# Editing an antibody Fv against the Oligophrenin-1 PH domain

Target, the PH domain of chimpanzee Oligophrenin-1: QPTIEGYLYTQEKWALGISWVKYYCQYEKETKTLTMTPMEQKPGAKQGPLDLTLKYCVRRKTESIDKRFCFDIETNERPGTITLQALSEANRRLWMEAMDGKEP

Starting Fv, numbered sequentially along each chain: VH: QVQLVQSGAEVKKPGSSVKVSCKASGYTFSRAAYEWVRQAPGQGLEWMGIIEPYRDKIDYNQRFKGRVTITADESTSTAYMELSSLRSEDTAVYYCARIEPILNEYEQLWGQGTLVTVSS VL: DIVMTQTPLSLSVTPGQPASISCRSSQSIVYDDNYNFFHWYLQKPGQSPQLLIYEASNRASGVPDRFSGSGSGTDFTLKISRVEAEDVGVYYCMQFLKGTHTFGQGTKLEIK

Predicted structure:
Amino acid sequence: QPTIEGYLYTQEKWALGISWVKYYCQYEKETKTLTMTPMEQKPGAKQGPLDLTLKYCVRRKTESIDKRFCFDIETNERPGTITLQALSEANRRLWMEAMDGKEP
Amino acid sequence: QVQLVQSGAEVKKPGSSVKVSCKASGYTFSRAAYEWVRQAPGQGLEWMGIIEPYRDKIDYNQRFKGRVTITADESTSTAYMELSSLRSEDTAVYYCARIEPILNEYEQLWGQGTLVTVSS
Amino acid sequence: DIVMTQTPLSLSVTPGQPASISCRSSQSIVYDDNYNFFHWYLQKPGQSPQLLIYEASNRASGVPDRFSGSGSGTDFTLKISRVEAEDVGVYYCMQFLKGTHTFGQGTKLEIK
């Protein structure tokens, strides 16, 4: 019974640069809990869902075509900003609304 | 407990090759990358290259391209670095390091180092 | 290649006193306004290097809060608020923006 769920791409920082990784995400507004399950894992992978507690959510200005529909979150479990990419502008609005997101 | 264990020290003659292994214990599979860094006696750190087995990406320091081959065996969680046409200036401690994706708490583990001595 | 230049190359510090190490890159290594492809490492005598500060300002697990990192783009600073005997070793900055990763020359920290 999540408030919102669906696919988001998440910006991951790798030794050879930035990549966008697809996750299935579920957000529960009452608890501010975000569960992110990585997609397309190889057989035998031990990486389970990430369970995060949302602190802050803000829309990201679009400054390049490959970063359209992005928004940033901060969580209790991780330092720094996690950048998420929605599937469309309308999809970003739905996520931002559910997460009580702010304008920059 | 997660560890990186490298193969033991080697003594090599000029012109030969060395292959150093780096085994990650405590994992079965991940999206980790493996870096190789060397340190000649009394010198600083020198990056040799990196492999991201998950994405089949490899990159080398251009100074070593042509002499260095980095590979990984995901079934054994082992990375390898082979340096060919060895010279006395290749005498160094060779380190591997394992890098995890950033969405979890950032983790980087280093192996214990492998001394390779090249002498005639 | 991006060149990383550390200053000073050597420090001798009285225990309890602060220390500061600077690292400058030959070109900007910030991505997307807020991600610096930049780490600090410490290599204690006889040991492997260890990650100290990642992404310019984040302390790695187990690193005491007397260590802090700051800076962005081309200028980065590592500070130790109160140096202790266990802090001796060689400190390296490193950039990993595309292509060849490069380390600074190292800064040796000694206790006076």
């Amino acid at each position: 019974q999540p408030t919102i769920e669906g696919y988001l791409y998440t910006q991951e920082k790798w030794a050879l640069g930035i990549s966008w990784v697809k996750y299935y995400c579920q957000y529960e507004k009452e608890t501010k809990t975000l569960t992110m399950t990585p997609m397309e894992q190889k057989p035998g992978a031990k990486q389970g869902p990430l369970d995060l507690t949302l602190k802050y959510c803000v829309r990201r200005k679009t400054e390049s075509i490959d970063k359209r529909f992005c928004f940033d979150i901060e969580t209790n479990e991780r330092p720094g900003t996690i950048t998420l990419q929605a599937l469309s502008e309308a999809n970003r609005r739905l996520w931002m609304e559910a997460m009580d997101g702010k304008e920059p | 407990q997660v560890q990186l264990v490298q193969s033991g020290a080697e003594v090599k003659k000029p012109g030969s090759s060395v292959k150093v292994s780096c085994k990650a214990s405590g994992y079965t599979f991940s999206r980790a990358a493996y870096e190789w860094v060397r340190q000649a006696p009394g010198q600083g750190l020198e990056w040799m290259g990196i492999i991201e087995p998950y994405r089949d990406k490899i990159d080398y320091n251009q100074r070593f391209k042509g002499r260095v081959t980095i590979t990984a065996d995901e079934s054994t969680s082992t990375a390898y670095m082979e340096l060919s046409s060895l010279r006395s200036e290749d005498t160094a401690v060779y380190y591997c390091a394992r890098i995890e994706p950033i969405l979890n708490e950032y983790e980087q583990l280093w192996g214990q180092g492998t001394l390779v001595t090249v002498s005639s | 290649d991006i060149v990383m230049t550390q200053t000073p190359l050597s420090l001798s510090v009285t225990p309890g006193q602060p220390a500061s190490i600077s690292c400058r890159s030959s070109q900007s290594i910030v991505y997307d306004d807020n991600y610096n492809f930049f780490h600090w490492y410490l290599q204690k005598p006889g040991q492997s290097p260890q990650l100290l500060i990642y992404e310019a300002s984040n302390r790695a697990s187990g690193v005491p809060d007397r260590f802090s990192g700051s800076g962005s783009g081309t200028d980065f600073t590592l500070k130790i608020s109160r140096v202790e005997a266990e802090d001796v070793g060689v400190y390296y900055c490193m950039q990993f923006l595309k292509g060849t990763h490069t380390f600074g020359q190292g800064t040796k920290l000694e206790i006076k």

All structures and binding effects here are computed rather than measured.

1. Does predicted binding rise after VH A33F? Result: No, it falls. VH A33, in CDR-H1, has no stable contact with the target, and the phenylalanine mutant cannot be placed reliably, so contacts offer no explanation. The starting design remains the incumbent, the best design so far and the base for the next mutant.

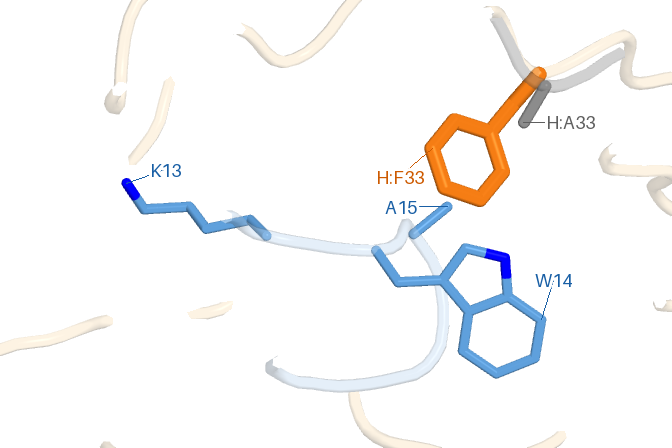
VH A33F near target K13, W14 and A15, with the old side chain gray, the new one orange and target residues blue. Dashes in these pictures mark polar contacts in a single prediction; the text counts only contacts that most of the models share.

2. Up, down or flat: predicted binding after VH T28R and N104S with VL Y31V and D32S? Result: Down. In the incumbent, VH T28 rests against target K46, while VH N104 has no steady partner. In CDR-L1, VL Y31 lies against target I18 and hydrogen-bonds to K67, and VL D32 forms a salt bridge with target R60. Losing these interactions could be costly, but the mutant's pose is uncertain and no edit can be singled out. All are dropped.

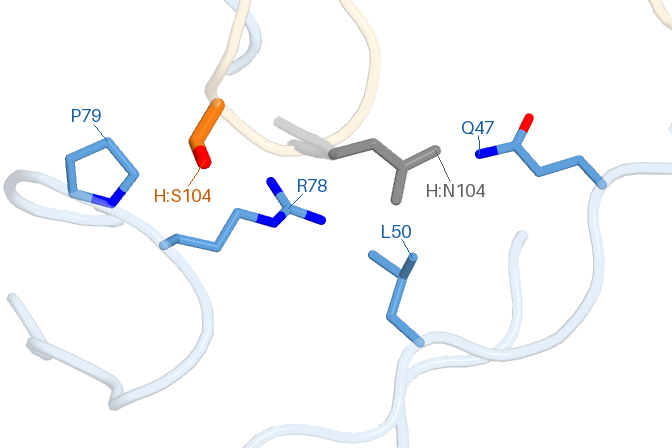
VH N104S, with the mutant laid onto the incumbent's pose, near target Q47, L50, R78 and P79.

3. What does VL F96H do to binding? Result: Nothing notable; predicted binding holds steady. In CDR-L3, the phenylalanine sits against target A15, whereas histidine hydrogen-bonds to that residue's backbone. Elsewhere VH E52 gains a bond to the same backbone, and CDR-L1 loses packing against target K67. The gains and losses appear to cancel, and the incumbent stays.

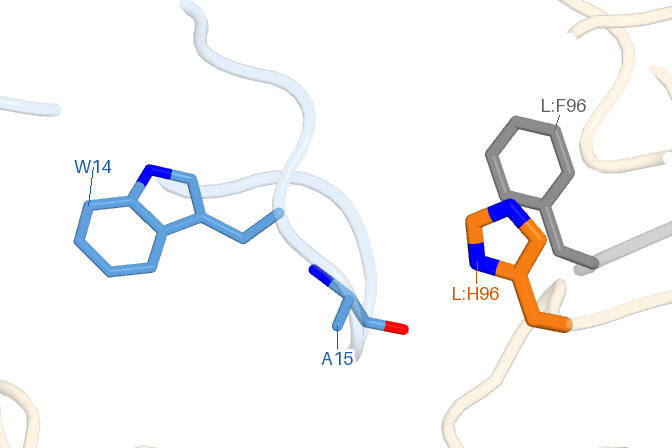
VL F96H beside target W14 and A15.

4. Does a mutant with VH A33Q and VL D32E, D33G and Y35E bind more tightly or more loosely than the incumbent? Result: More loosely, by prediction. The edits remove a possible repulsion between VL D33 and target E63. They also alter VL D32, which pairs with target R60, and remove the VL Y35 ring lying against target K13. No dependable pose emerges, so the cause is unresolved. The edits are discarded.

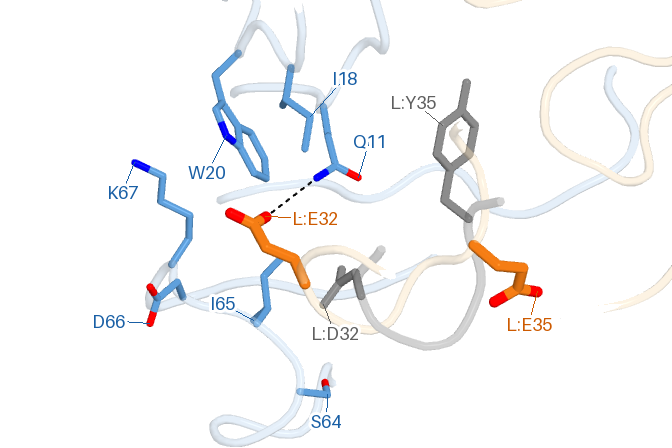
VL D32E and Y35E, with target residues including Q11, I18, W20 and K67.

5. Determine whether binding rises after VL Y54P. Result: No, it is predicted to stay flat. This framework tyrosine only grazes target P79, and proline makes no lasting contact, so there is probably little to lose at the interface. The incumbent stands.

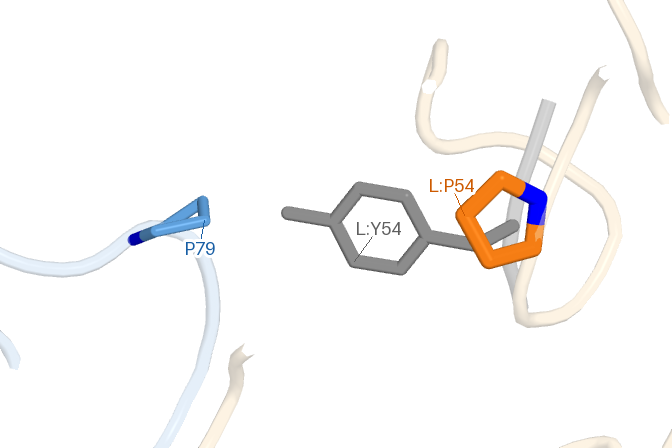
VL Y54P near target P79.

6. Up, down or flat: modelled binding after VH P101K? Result: Up. The CDR-H3 proline rests against target W14. Lysine preserves that contact and adds a hydrogen bond to the backbone of target K13. Unlike proline, it can donate hydrogen bonds, and it leaves the backbone freer. That may help the loop settle, since VH I99, N104 and E105 now meet target W14, P79 and R78, respectively, although some contacts elsewhere lapse. This mutant becomes the incumbent.

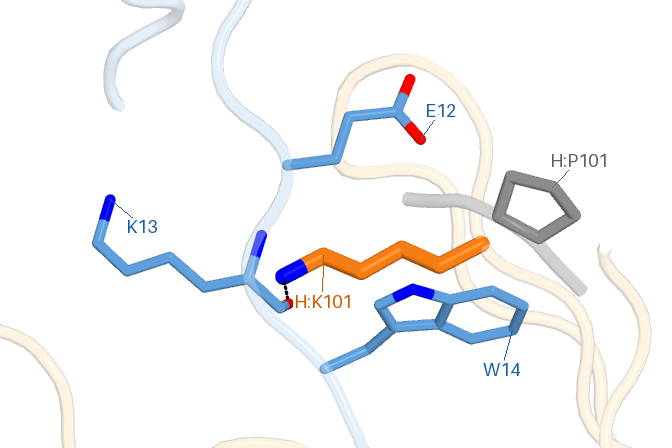
VH P101K with target E12, K13 and W14.

7. What does VL Y31D do to binding? Result: It strengthens predicted binding. The CDR-L1 tyrosine lies against target K13 and I18, and aspartate exchanges that packing for a salt bridge with K13. Nearby, VL D33 gains a salt bridge with target K67, while VH R55 reaches target S19. A small acid seems to suit this lysine-bearing patch better than an aromatic ring does. The edit is carried forward.

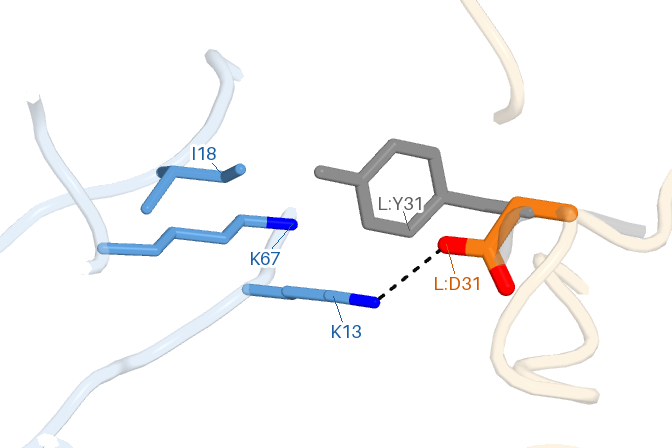
VL Y31D with target K13, I18 and K67.

8. Is binding tighter or looser with VH A33E and E105L plus VL Y35F and F96Y? Result: Tighter than the incumbent's, as computed. VH A33 by now touches target W14. Glutamate extends this to A15 and hydrogen-bonds to the backbone of A15 and L16, as befits a carboxylate facing exposed amide groups. VH L105 gives up a salt bridge with target R78 but lies against both R78 and P79. VL F35 stays against target K13 while losing the tyrosine's backbone bond, and the ring at VL 96 shifts from target W14 to A15. The new backbone bonds may contribute, but the credit belongs to the set, and all four edits are kept.

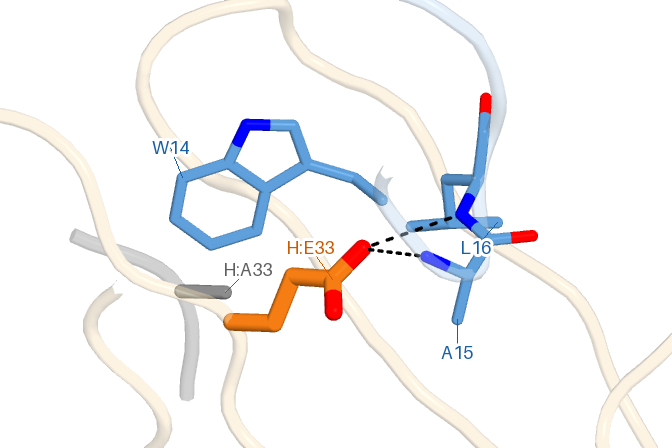
VH A33E with target W14, A15 and L16.

9. Determine whether binding rises after VH I99T. Result: No, the prediction stays flat. In the current incumbent this CDR-H3 isoleucine only brushes target W14, and threonine does the same. So marginal a contact apparently tolerates a smaller, more polar side chain. The edit is not kept.

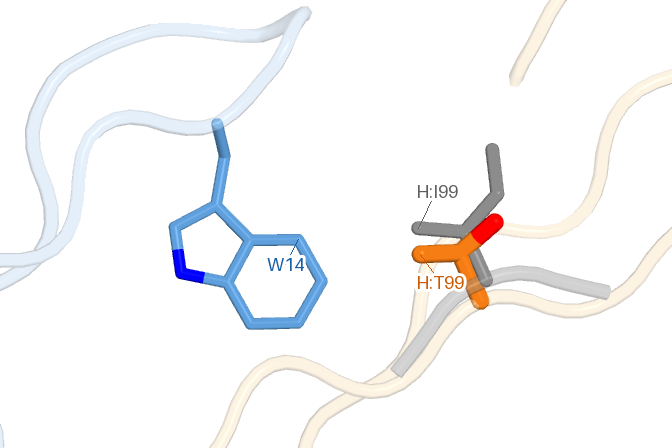
VH I99T near target W14.

10. Up, down or flat: expected binding after VH Y27E, S30L, I50T and D59A? Result: Flat. VH 27 moves from target A45 to K46. VH L30 replaces serine's hydrogen bond to the target E40 backbone with nonpolar contact. In CDR-H2, VH T50 still meets target L16, and VH 59 still hardly reaches it. VH E33 and K57 lose their bonds to the target L16 backbone, perhaps offset by a new backbone bond between VL G99 and target A15. The incumbent is unchanged.

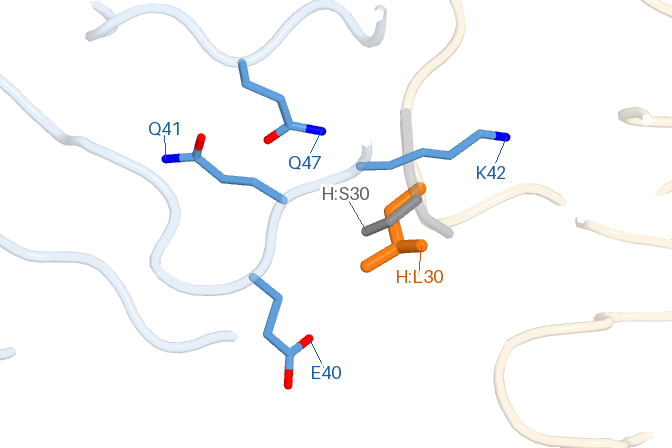
VH S30L with target E40, Q41, K42 and Q47.

11. What do VH F29S, E33Y, L105K and Q108E do to binding? Result: Nothing notable in the prediction. VH S29 gives up the ring's packing against target P38 and Q47. VH Y33 stays against target W14 and A15 without glutamate's backbone bonds, VH K105 retains only target R78, and VH 108 remains out of contact. VH R55 also loses its hold on target G17 to S19. A new salt bridge from VH R31 to target E12, and packing of VH E52 against target W14, may compensate. None of the edits is adopted.

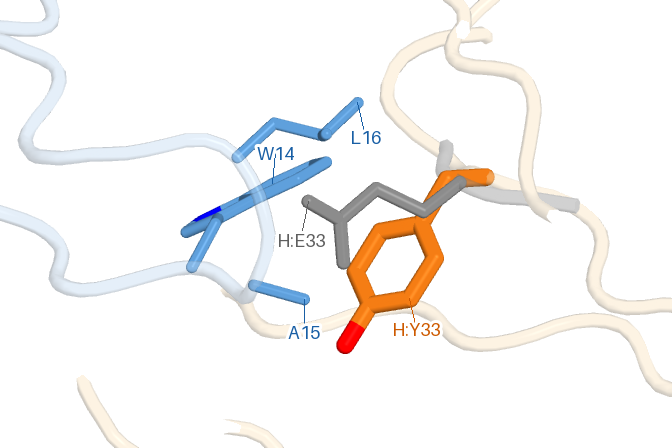
VH E33Y with target W14, A15 and L16.

12. Does the VH E52T mutant bind more tightly or more loosely than the incumbent? Result: More loosely, in the model. Either side chain at this CDR-H2 position merely skims target L16, so direct contact does not explain the drop. However, VH R31 loses its hydrogen bond to target S19, and VH E33 loses its packing against target A15 and its bond to the L16 backbone. VH E52 may therefore help position its neighbours. The incumbent keeps it.

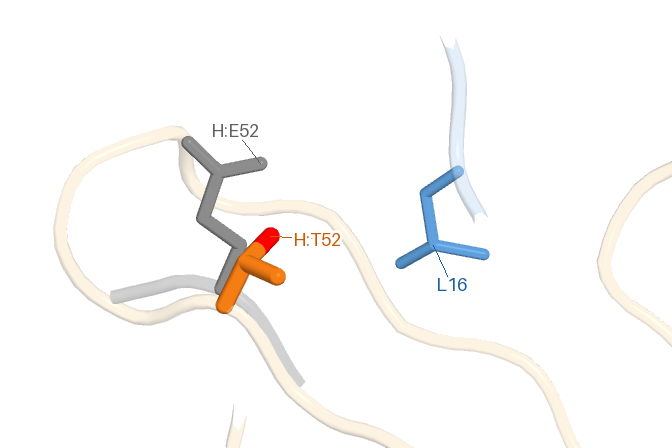
VH E52T near target L16.

13. Determine whether binding rises after VH S30Q. Result: No, computed binding stays flat. Glutamine lies against target Q41 and K42 as serine does, but lacks the hydrogen bond to the E40 backbone. That bond appears dispensable, in agreement with mutant 10. The incumbent stays.

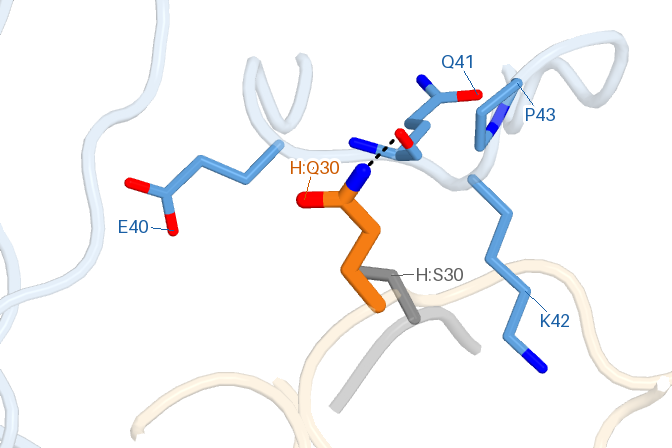
VH S30Q with target E40, Q41, K42 and P43.

14. Up, down or flat: predicted binding after VH E33D and E52D with VL F35Y and Y96V? Result: Down. VH D33 keeps the charge but is shorter, touching target W14 without engaging A15 or L16. VH D52 also meets W14. VL V96 scarcely reaches target A15, while VL Y35 regains its bond to the target K13 backbone. VH R31 and R55 lose hydrogen bonds to the target's G17 to S19 stretch. Reduced contact around target A15 is a plausible cause, though no edit is isolated. The set is rejected.

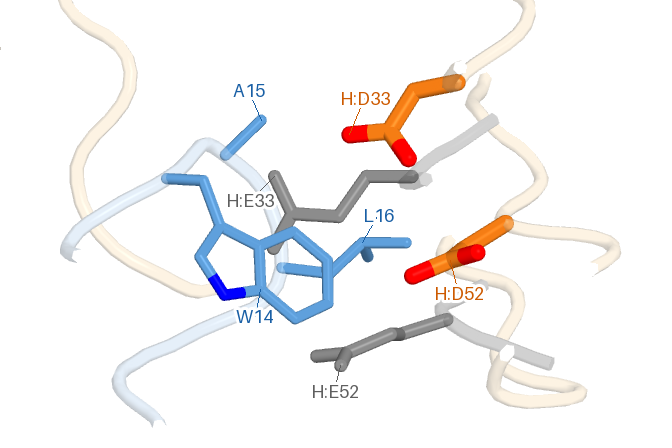
VH E33D and E52D with target W14, A15 and L16.

15. What does VL N58Y do to binding? Result: Predicted binding holds steady. The CDR-L2 asparagine touches target P79, and the larger tyrosine covers G80 as well, while VH S30 loses contact with target K42. The added surface brings no evident benefit, and the edit is left out.

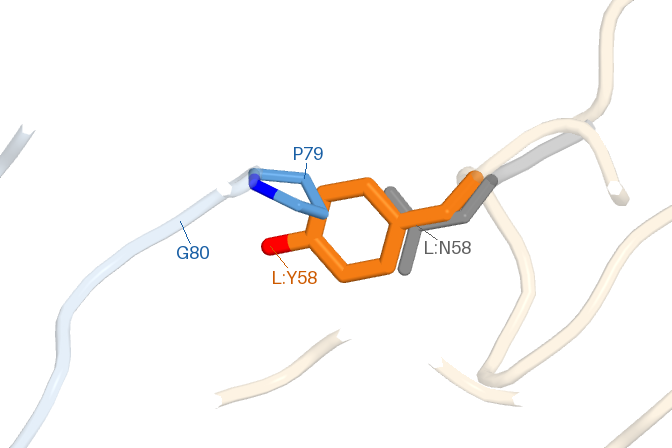
VL N58Y with target P79 and G80.

The best design overall is mutant 8, which carries VH A33E, P101K and E105L with VL Y31D, Y35F and F96Y. It is predicted to bind far better than the starting design, with moderate confidence in the modelled interface.

Final sequence: VH: QVQLVQSGAEVKKPGSSVKVSCKASGYTFSRAEYEWVRQAPGQGLEWMGIIEPYRDKIDYNQRFKGRVTITADESTSTAYMELSSLRSEDTAVYYCARIEKILNLYEQLWGQGTLVTVSS VL: DIVMTQTPLSLSVTPGQPASISCRSSQSIVDDDNFNFFHWYLQKPGQSPQLLIYEASNRASGVPDRFSGSGSGTDFTLKISRVEAEDVGVYYCMQYLKGTHTFGQGTKLEIK

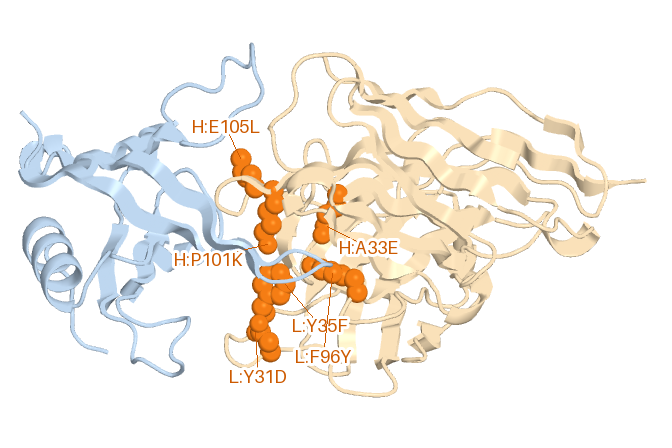
The whole final complex, with the target pale blue, the binder pale orange and side chains that differ from the start as orange spheres.

The predictions favor a binder that grips target K13 to L16 through both side chains and backbone. The clearest evidence, from single edits, supports lysine at VH 101, bonding to the target K13 backbone beside W14, and aspartate at VL 31, pairing with the charge of K13. VL D33 complements the same basic patch of target K13, R60 and K67.

Support for glutamate at VH 33, leucine at VH 105 and aromatic rings at VL 35 and 96 comes from combined edits. VH L103, never edited, supplies a nonpolar contact with target Y23, M36, L50 and I82.

The predictions disfavor threonine at VH 52, and shortening the acids at VH 33 and 52 in a set that also removes the VL 96 ring. VH 33 seems to depend on context: phenylalanine fares worse in the starting design, yet tyrosine is tolerated in a later combination. The edits tried at VH 30 and 99 and VL 54 and 58 offer no predicted gain.